# Editing a minibinder against an Asp23/Gls24 family protein

The target was an Asp23/Gls24 family envelope stress response protein from Nocardioidaceae, possibly a single domain of it.

Target sequence: MTEDQERRAADAAMLPIVASLGPAGVLGAHWLPDRAGTPVVWIRTATEAGRVAVESYAWVRPQVQVILARLGLPPDKVLALRLEVTSAEAEDRLFEE

Starting binder, 84 residues: MSLEEIIREILRRHREVYDSFPYEREYESESEALREFGNKLLDVIEEVAEEQPDGEYSEEELISIFDPAIFRLLVEVKERLAAR

The predicted pose of the binder on its target:
């Protein structure tokens, strides 16, 4: 799978990931690099309490992995999945204060 | 320098990075462009950390504080790259 094909599959997976995690308070998900340049799923919640809750749920990572696998990401990338969670509330505090 | 003043200076410089980023350049991939942008944001944090008179906050502490801002700016850059 080429890097471009992988990116398109990952981007397409973000919609069902958000739909699946909506009841948990997730507003958005994005396929982005981490600080080391490794692709990661960034999950955005509405509130800081929601961010803490999502980080505490052991079921979230496997659920994201299943969706990524279903959209065709390579098994090694799915297995190595990294999740990062932020909240709109935390973003607003930094940019507004 | 207070933490609040450090945060404001980093945000100011991050805005300059965002505004001056060469969106029209030919990148090998979206990941390359995002990595380049993210590295510029981290460079700002390193620079401001070194500029502290007392060195009260480590570079690592400031990076941790800035995770939400880095994420938000990366999303915005990704959207601008997609729109070009």
């Amino acid at each position: 799978m080429t890097e471009d094909q992988e990116r398109r599959a990952a981007d397409a997976a973000m919609l069902p990931i958000v739909a699946s995690l909506g009841p948990a308070g997730v507003l958005g998900a994005h396929w982005l690099p981490d600080r080391a340049g490794t692709p990661v799923v960034w999950i955005r919640t509405a509130t800081e309490a929601g961010r803490v809750a999502v980080e505490s749920y052991a079921w979230v990572r496997p659920q994201v992995q299943v969706i990524l696998a279903r959209l065709g990401l390579p098994p090694d990338k799915v297995l190595a999945l990294r999740l990062e969670v932020t909240s709109a509330e935390a973003e607003d505090r930094l940019f507004e204060e | 320098m207070s933490l609040e003043e450090i945060i404001r200076e980093i945000l100011r410089r991050h805005r300059e990075v965002y505004d001056s980023f060469p969106y029209e350049r030919e990148y090998e991939s979206e990941s390359e462009a995002l990595r380049e942008f993210g590295n510029k944001l981290l460079d700002v944090i390193e620079e401001v950390a070194e500029e502290q008179p007392d060195g009260e906050y480590s570079e690592e502490e400031l990076i941790s504080i800035f995770d939400p801002a880095i994420f938000r700016l990366l999303v915005e850059v990704k959207e601008r790259l997609a729109a070009r």

All structures and outcomes here are computer predictions, untested by experiment.

## Arginine 15 to lysine, glutamate 30 to isoleucine, lysine 78 to phenylalanine

These edits sharply diminished predicted binding relative to the starting design, which remained the current lead. Lys78, on the binder's third helix, had formed a salt bridge with target Asp11, hydrogen-bonded to the Trp31 backbone and rested against Leu32. Phenylalanine, unable to make those polar bonds, lay against target Arg7 instead. Binder Ile30 only grazed Arg7, where glutamate had packed, and position 15 had no stable contact either way.

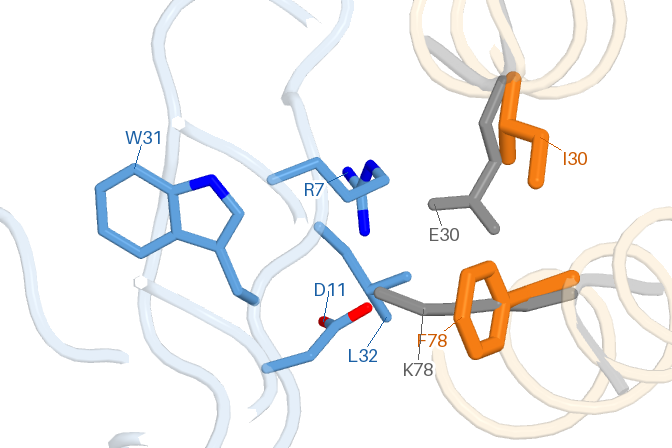
Lysine 78 to phenylalanine and glutamate 30 to isoleucine near target Arg7, Asp11, Trp31 and Leu32, with old side chains gray, new ones orange and target residues blue. Only one of the repeated predictions is pictured each time, with dashes for its possible hydrogen bonds; a bond that most other predictions lack is treated as absent in the text.

## Isoleucine 63 to valine, alanine 69 to aspartate, leucine 73 to isoleucine

This combination was likely very detrimental to binding, and the mutant could not be placed reliably. On the binder's third helix, Ile63 had touched target Arg35, while Ala69 and Leu73 met Phe95. A charged aspartate beside that aromatic ring may have been costly.

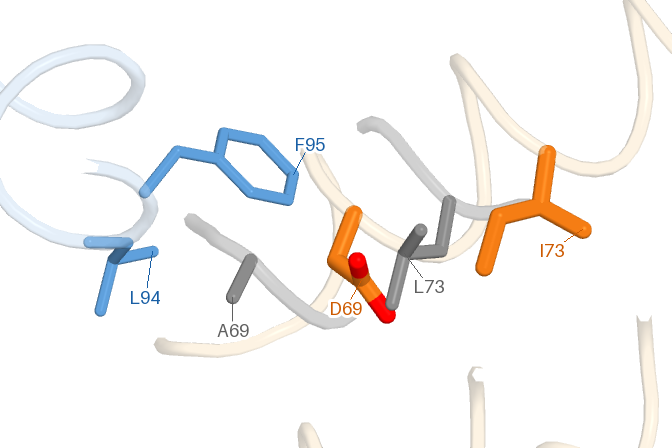
Alanine 69 to aspartate and leucine 73 to isoleucine beside target Leu94 and Phe95.

## Glutamate 30 to leucine, isoleucine 63 to aspartate, lysine 78 to tyrosine

These edits undermined the modelled interaction. Binder Leu30 and Asp63 still met target Arg7 and Arg35 respectively, the latter adding a backbone hydrogen bond. Binder Tyr78 hydrogen-bonded to target Asp11 but gave up the salt bridge and the bond to Trp31, a plausible cost. Binder Leu73 also left target Phe95.

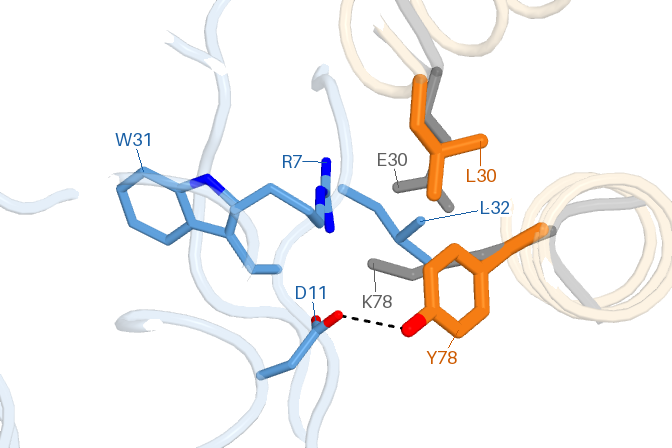
Lysine 78 to tyrosine and glutamate 30 to leucine near target Arg7, Asp11, Trp31 and Leu32.

## Leucine 42 to lysine, aspartate 67 to tyrosine, lysine 78 to histidine

With these edits, the binder was predicted to hold the target far less firmly, in no dependable orientation. They removed the salt bridges from binder Asp67 to target Arg35 and from binder Lys78 to target Asp11. Binder Lys42 also put a positive charge where leucine had brushed target Arg35. The effects could not be separated.

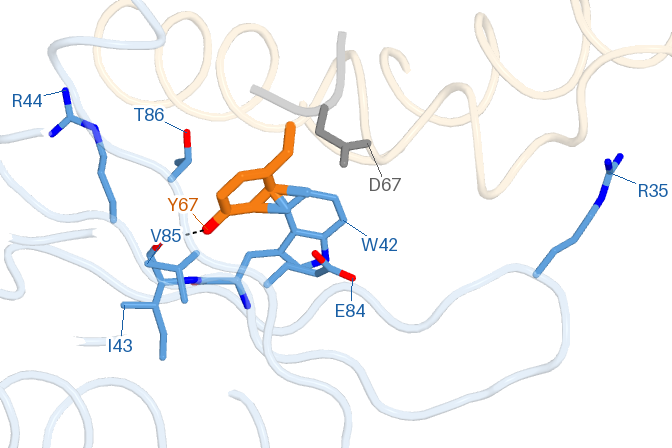
Aspartate 67 to tyrosine with target Arg35, Trp42, Arg44 and Thr86.

## Glutamate 30 to lysine, leucine 34 to isoleucine, aspartate 67 to glutamate

Compared with the current lead, this mutant was predicted to have greatly reduced affinity, and its placement was uncertain. Binder Glu30 had sat between target Arg7 and Asp11, so lysine may have traded one repulsion for another. The subtler edits altered binder Leu34, which had packed against target Pro33, and lengthened the acid paired with target Arg35.

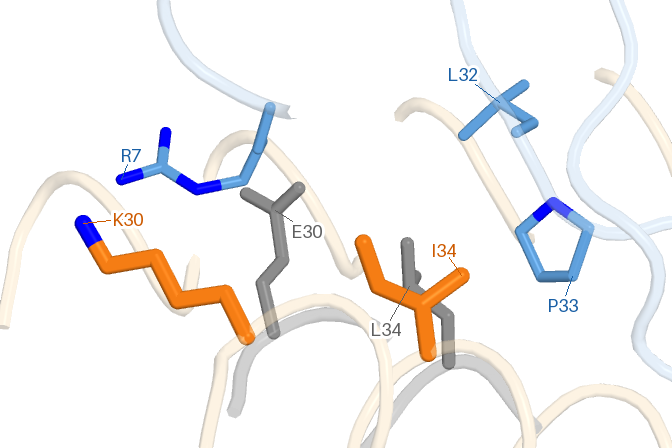
Leucine 34 to isoleucine and glutamate 30 to lysine near target Arg7, Leu32 and Pro33.

## Glutamate 30 to tyrosine, isoleucine 63 to glutamine, lysine 78 to isoleucine

With these edits introduced, computed affinity fell steeply and no convincing complex emerged. Binder Ile78 could not pair with target Asp11, though the changes facing target Arg7 and Arg35 may also have contributed.

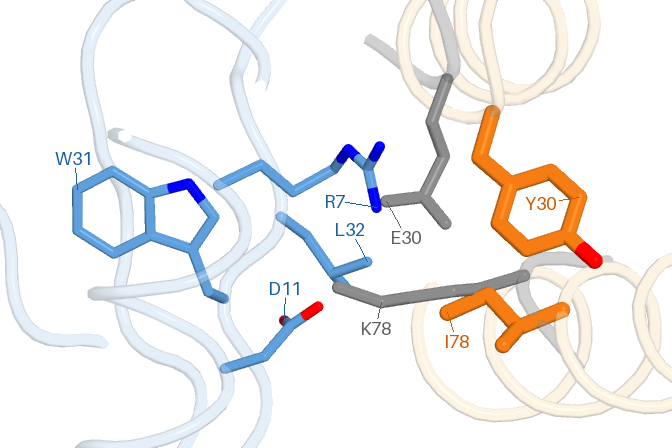
Lysine 78 to isoleucine and glutamate 30 to tyrosine near target Arg7, Asp11, Trp31 and Leu32.

## Leucine 11 to asparagine, alanine 69 to aspartate, leucine 73 to isoleucine

Predicted binding was greatly diminished by this set, leaving the arrangement unresolved. All three binder positions, including Leu11 on the first helix, had touched target Phe95. Making two of them polar probably spoiled the ring's hydrophobic surroundings.

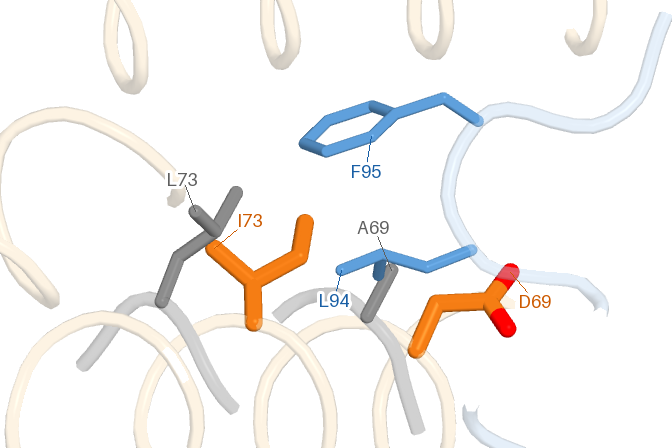
Leucine 73 to isoleucine and alanine 69 to aspartate beside target Leu94 and Phe95.

## Serine 31 to methionine

Serine 31 to methionine was likely highly detrimental to binding, and it yielded no trustworthy placement. The serine, on the binder's second helix, had only skimmed target Glu3, so its contacts hardly explained the loss. A long, nonpolar side chain may have suited this charged region poorly.

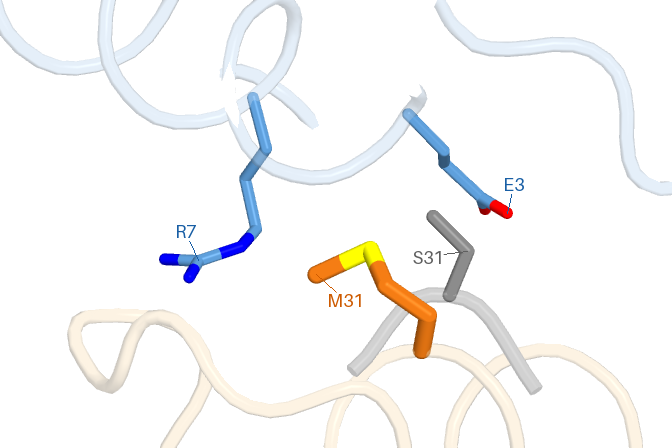
Serine 31 to methionine, overlaid on the earlier design's pose, near target Glu3 and Arg7.

## Valine 75 to glutamine

Valine 75 to glutamine severely undermined the modelled interaction, leaving the binder's position in doubt. The valine, on the third helix, had rested against His30 on a target strand. That spot probably favored a compact, nonpolar group over a longer amide.

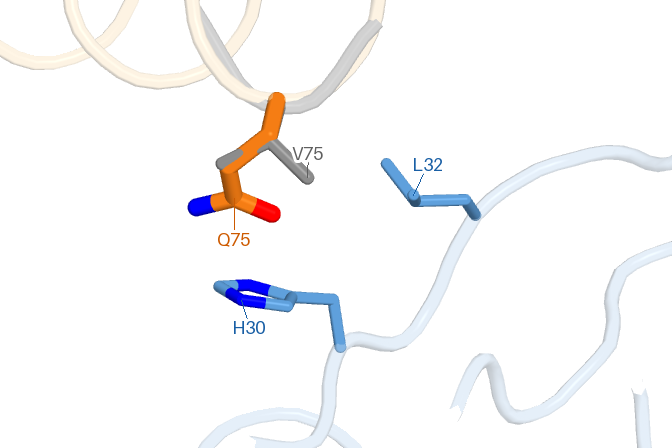
Valine 75 to glutamine, overlaid on the earlier design's pose, beside target His30 and Leu32.

## Serine 64 to arginine, aspartate 67 to leucine, phenylalanine 71 to histidine

With these edits, the binder was predicted to hold the target much more firmly, and this mutant became the current lead. Binder Leu67 gave up aspartate's salt bridge with target Arg35 and settled against Trp42, whose broad ring suits a hydrophobic partner.

Binder Phe71 had touched target His30, Leu32, Trp42, Arg44, Thr86 and Glu91. The smaller, polar histidine concentrated on Trp42, Ile43 and Arg44 and hydrogen-bonded to Thr86. Binder Pro68 also reached Thr86, while Leu73 left target Phe95, and position 64 still lacked a stable contact. A better fit around Trp42 was a plausible explanation, but no single edit could be credited.

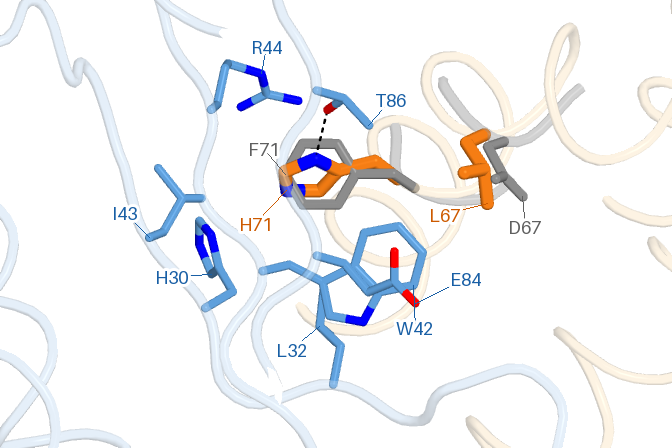
Phenylalanine 71 to histidine and aspartate 67 to leucine among target His30, Leu32, Trp42, Ile43, Arg44 and Thr86.

## Leucine 34 to phenylalanine, asparagine 39 to threonine, isoleucine 65 to leucine

Against the new lead, these edits were predicted to reduce affinity greatly, with no reliable binding geometry. Binder Asn39 and Ile65 had only brushed target Arg35 and Leu94, respectively. Binder Leu34 had packed against target Pro33, where a rigid ring may have fitted badly.

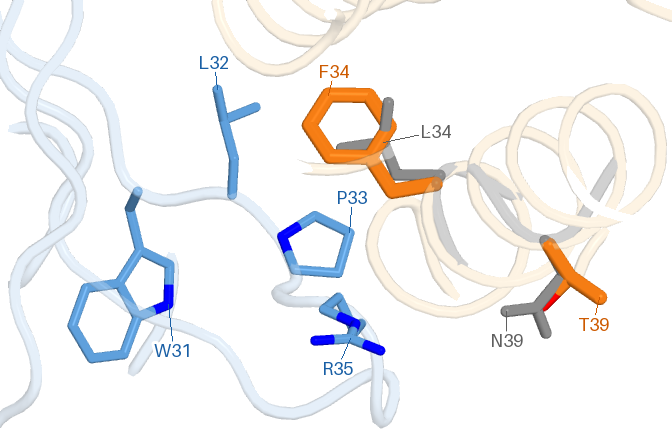
Leucine 34 to phenylalanine and asparagine 39 to threonine, overlaid on the earlier design's pose, near target Trp31, Leu32, Pro33 and Arg35.

## Leucine 11 to arginine, leucine 34 to tyrosine, valine 75 to isoleucine

With this trio introduced, computed affinity plunged and the complex was poorly defined. It put a charge by target Phe95, a ring by Pro33 and extra bulk by His30. Any of these could have disturbed the nonpolar packing.

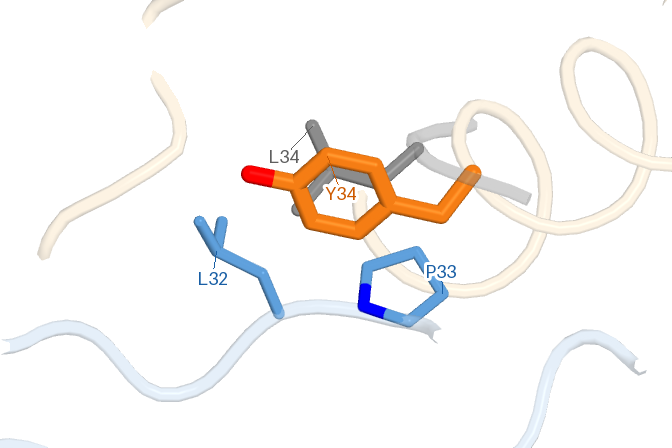
Leucine 34 to tyrosine, overlaid on the earlier design's pose, beside target Leu32 and Pro33.

## Leucine 11 to isoleucine, arginine 35 to alanine, isoleucine 70 to threonine

These edits strongly diminished predicted binding, and no credible placement was found. Binder Arg35 had lain against target Gly37, which alanine was probably too short to reach. The other edits reshaped the side chain meeting target Phe95 and added polarity at the fringe of Trp42.

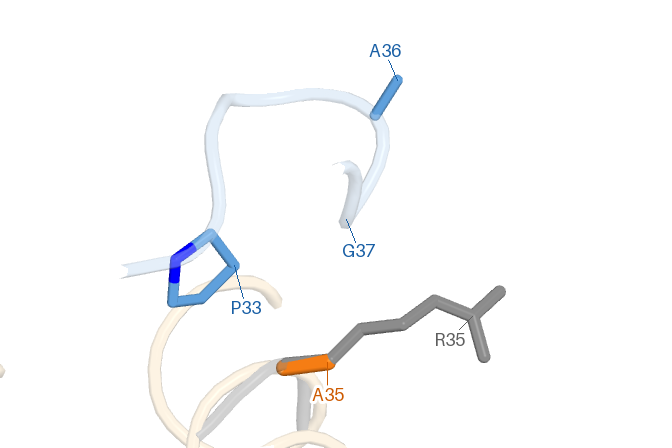
Arginine 35 to alanine, overlaid on the earlier design's pose, near target Pro33, Ala36 and Gly37.

## Lysine 78 to tyrosine

On its own, lysine 78 to tyrosine was likely very detrimental to binding. The salt bridge with target Asp11 became a hydrogen bond, and packing shifted from target Leu32 to His30. Binder Ser29, Ser31 and Arg35 gained polar contacts with target Glu3 or Arg7, while binder Glu30 and Arg35 lost their packing. Together with the earlier replacements, this suggested that lysine's charge and flexible reach mattered here.

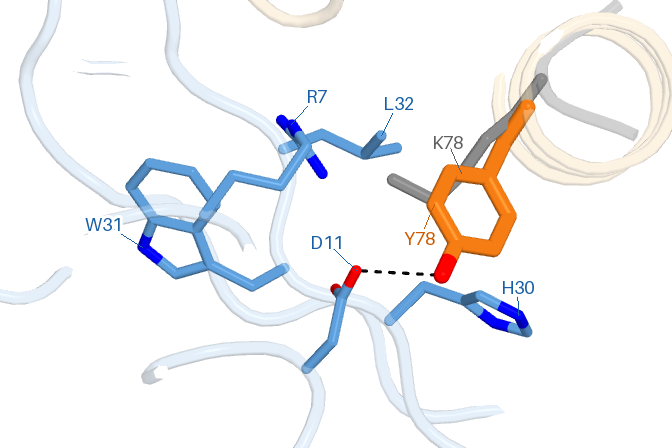
Lysine 78 to tyrosine among target Arg7, Asp11, His30, Trp31 and Leu32.

## Arginine 8 to histidine, isoleucine 63 to valine, proline 68 to methionine

These edits badly undermined the modelled interaction, and the binder's location became uncertain. Binder Pro68 had nestled among target Thr86, Ala90, Glu91 and Leu94, where methionine may have been too long. Binder Val63 shortened the side chain facing target Arg35, and Arg8 had made no lasting contact.

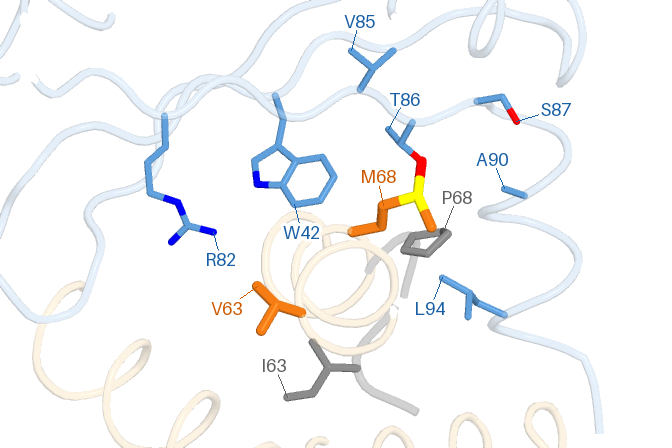
Proline 68 to methionine and isoleucine 63 to valine, with target Trp42, Thr86, Ala90 and Leu94.

## Leucine 42 to tyrosine

With leucine 42 to tyrosine, the binder was predicted to hold the target more firmly, and the edit was carried into the current lead. Both side chains, on the second helix, packed against target Arg35, but an aromatic face can also attract arginine's positive charge. That may have steadied the target loop, as binder Glu59 gained a salt bridge to the same arginine. The binder's own Arg35 also paired with target Glu3.

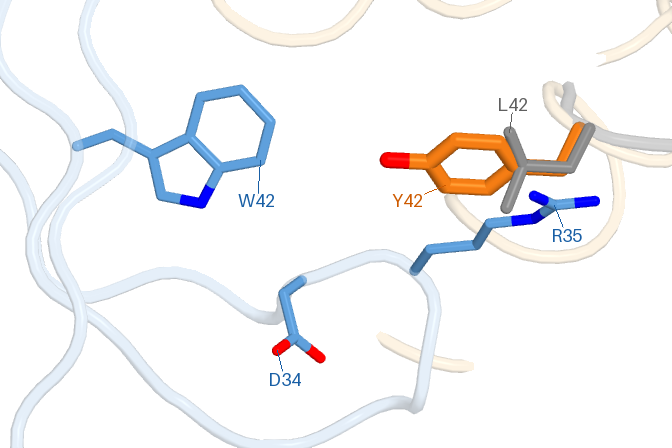
Leucine 42 to tyrosine near target Asp34, Arg35 and Trp42.

## Histidine 71 to proline

Histidine 71 to proline was predicted to roughly preserve affinity, and the current lead kept histidine. Proline still touched target Trp42 but lost Ile43, Arg44 and the hydrogen bond to Thr86, so that bond appeared dispensable. Some neighboring packing was also lost. New salt bridges, from binder Glu30 to target Arg7 and binder Arg72 to target Glu91, may have compensated, along with binder Ile70 meeting Trp42.

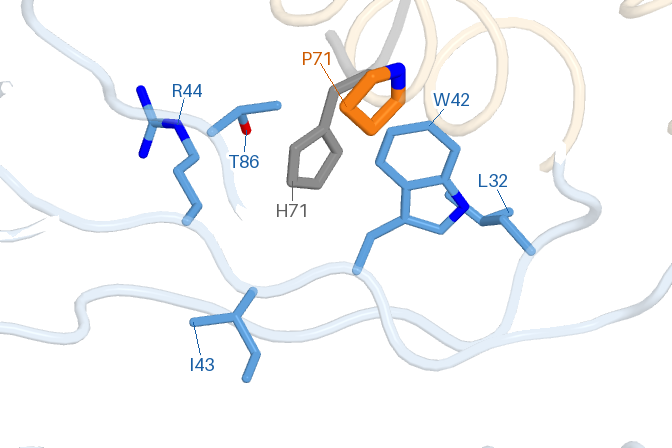
Histidine 71 to proline among target Leu32, Trp42, Ile43, Arg44 and Thr86.

## What the predictions favored against this target

The best design combined leucine 42 to tyrosine, serine 64 to arginine, aspartate 67 to leucine and phenylalanine 71 to histidine. Its interface was modelled with confidence, and its predicted binding far exceeded that of the starting design.

Final binder: MSLEEIIREILRRHREVYDSFPYEREYESESEALREFGNKLYDVIEEVAEEQPDGEYSEEELIRIFLPAIHRLLVEVKERLAAR

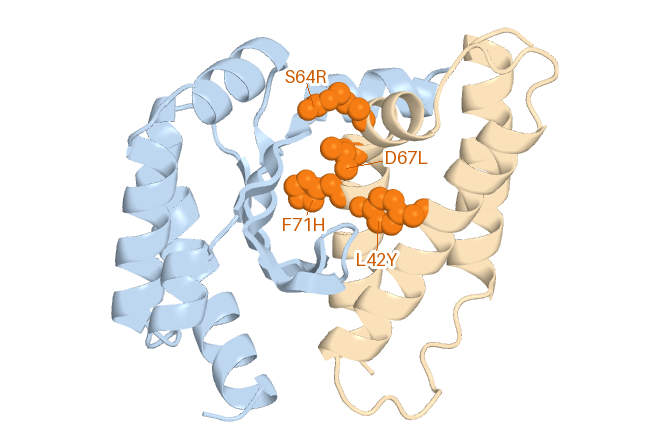
The final complex, with the target pale blue, the binder pale orange and side chains that differ from the start as orange spheres.

The predictions favored nonpolar cover for the target's strands: binder Leu67 and Leu74 on Trp42, Leu34 on Pro33 and Val75 on His30. Histidine and proline both served at binder position 71. The target helix bearing Leu94 and Phe95 was met by compact Pro68 and Ala69 and by hydrophobic Ile7 and Leu11.

Around this core, the predictions favored complementary polar groups. Target Asp11 was best served by binder Lys78, target Glu3 by binder Ser31 and Arg35, and target Arg35 by aromatic Tyr42 with acidic Glu59 and Glu60. Binder Arg64 sat near the like-charged target Arg51 and had no demonstrated benefit.

The clearest edits to avoid, each tested alone, were tyrosine at binder position 78, methionine at 31 and glutamine at 75. Polar groups facing target Phe95 and larger side chains at binder positions 34 and 68 also looked unfavorable, though they were tested only in combinations.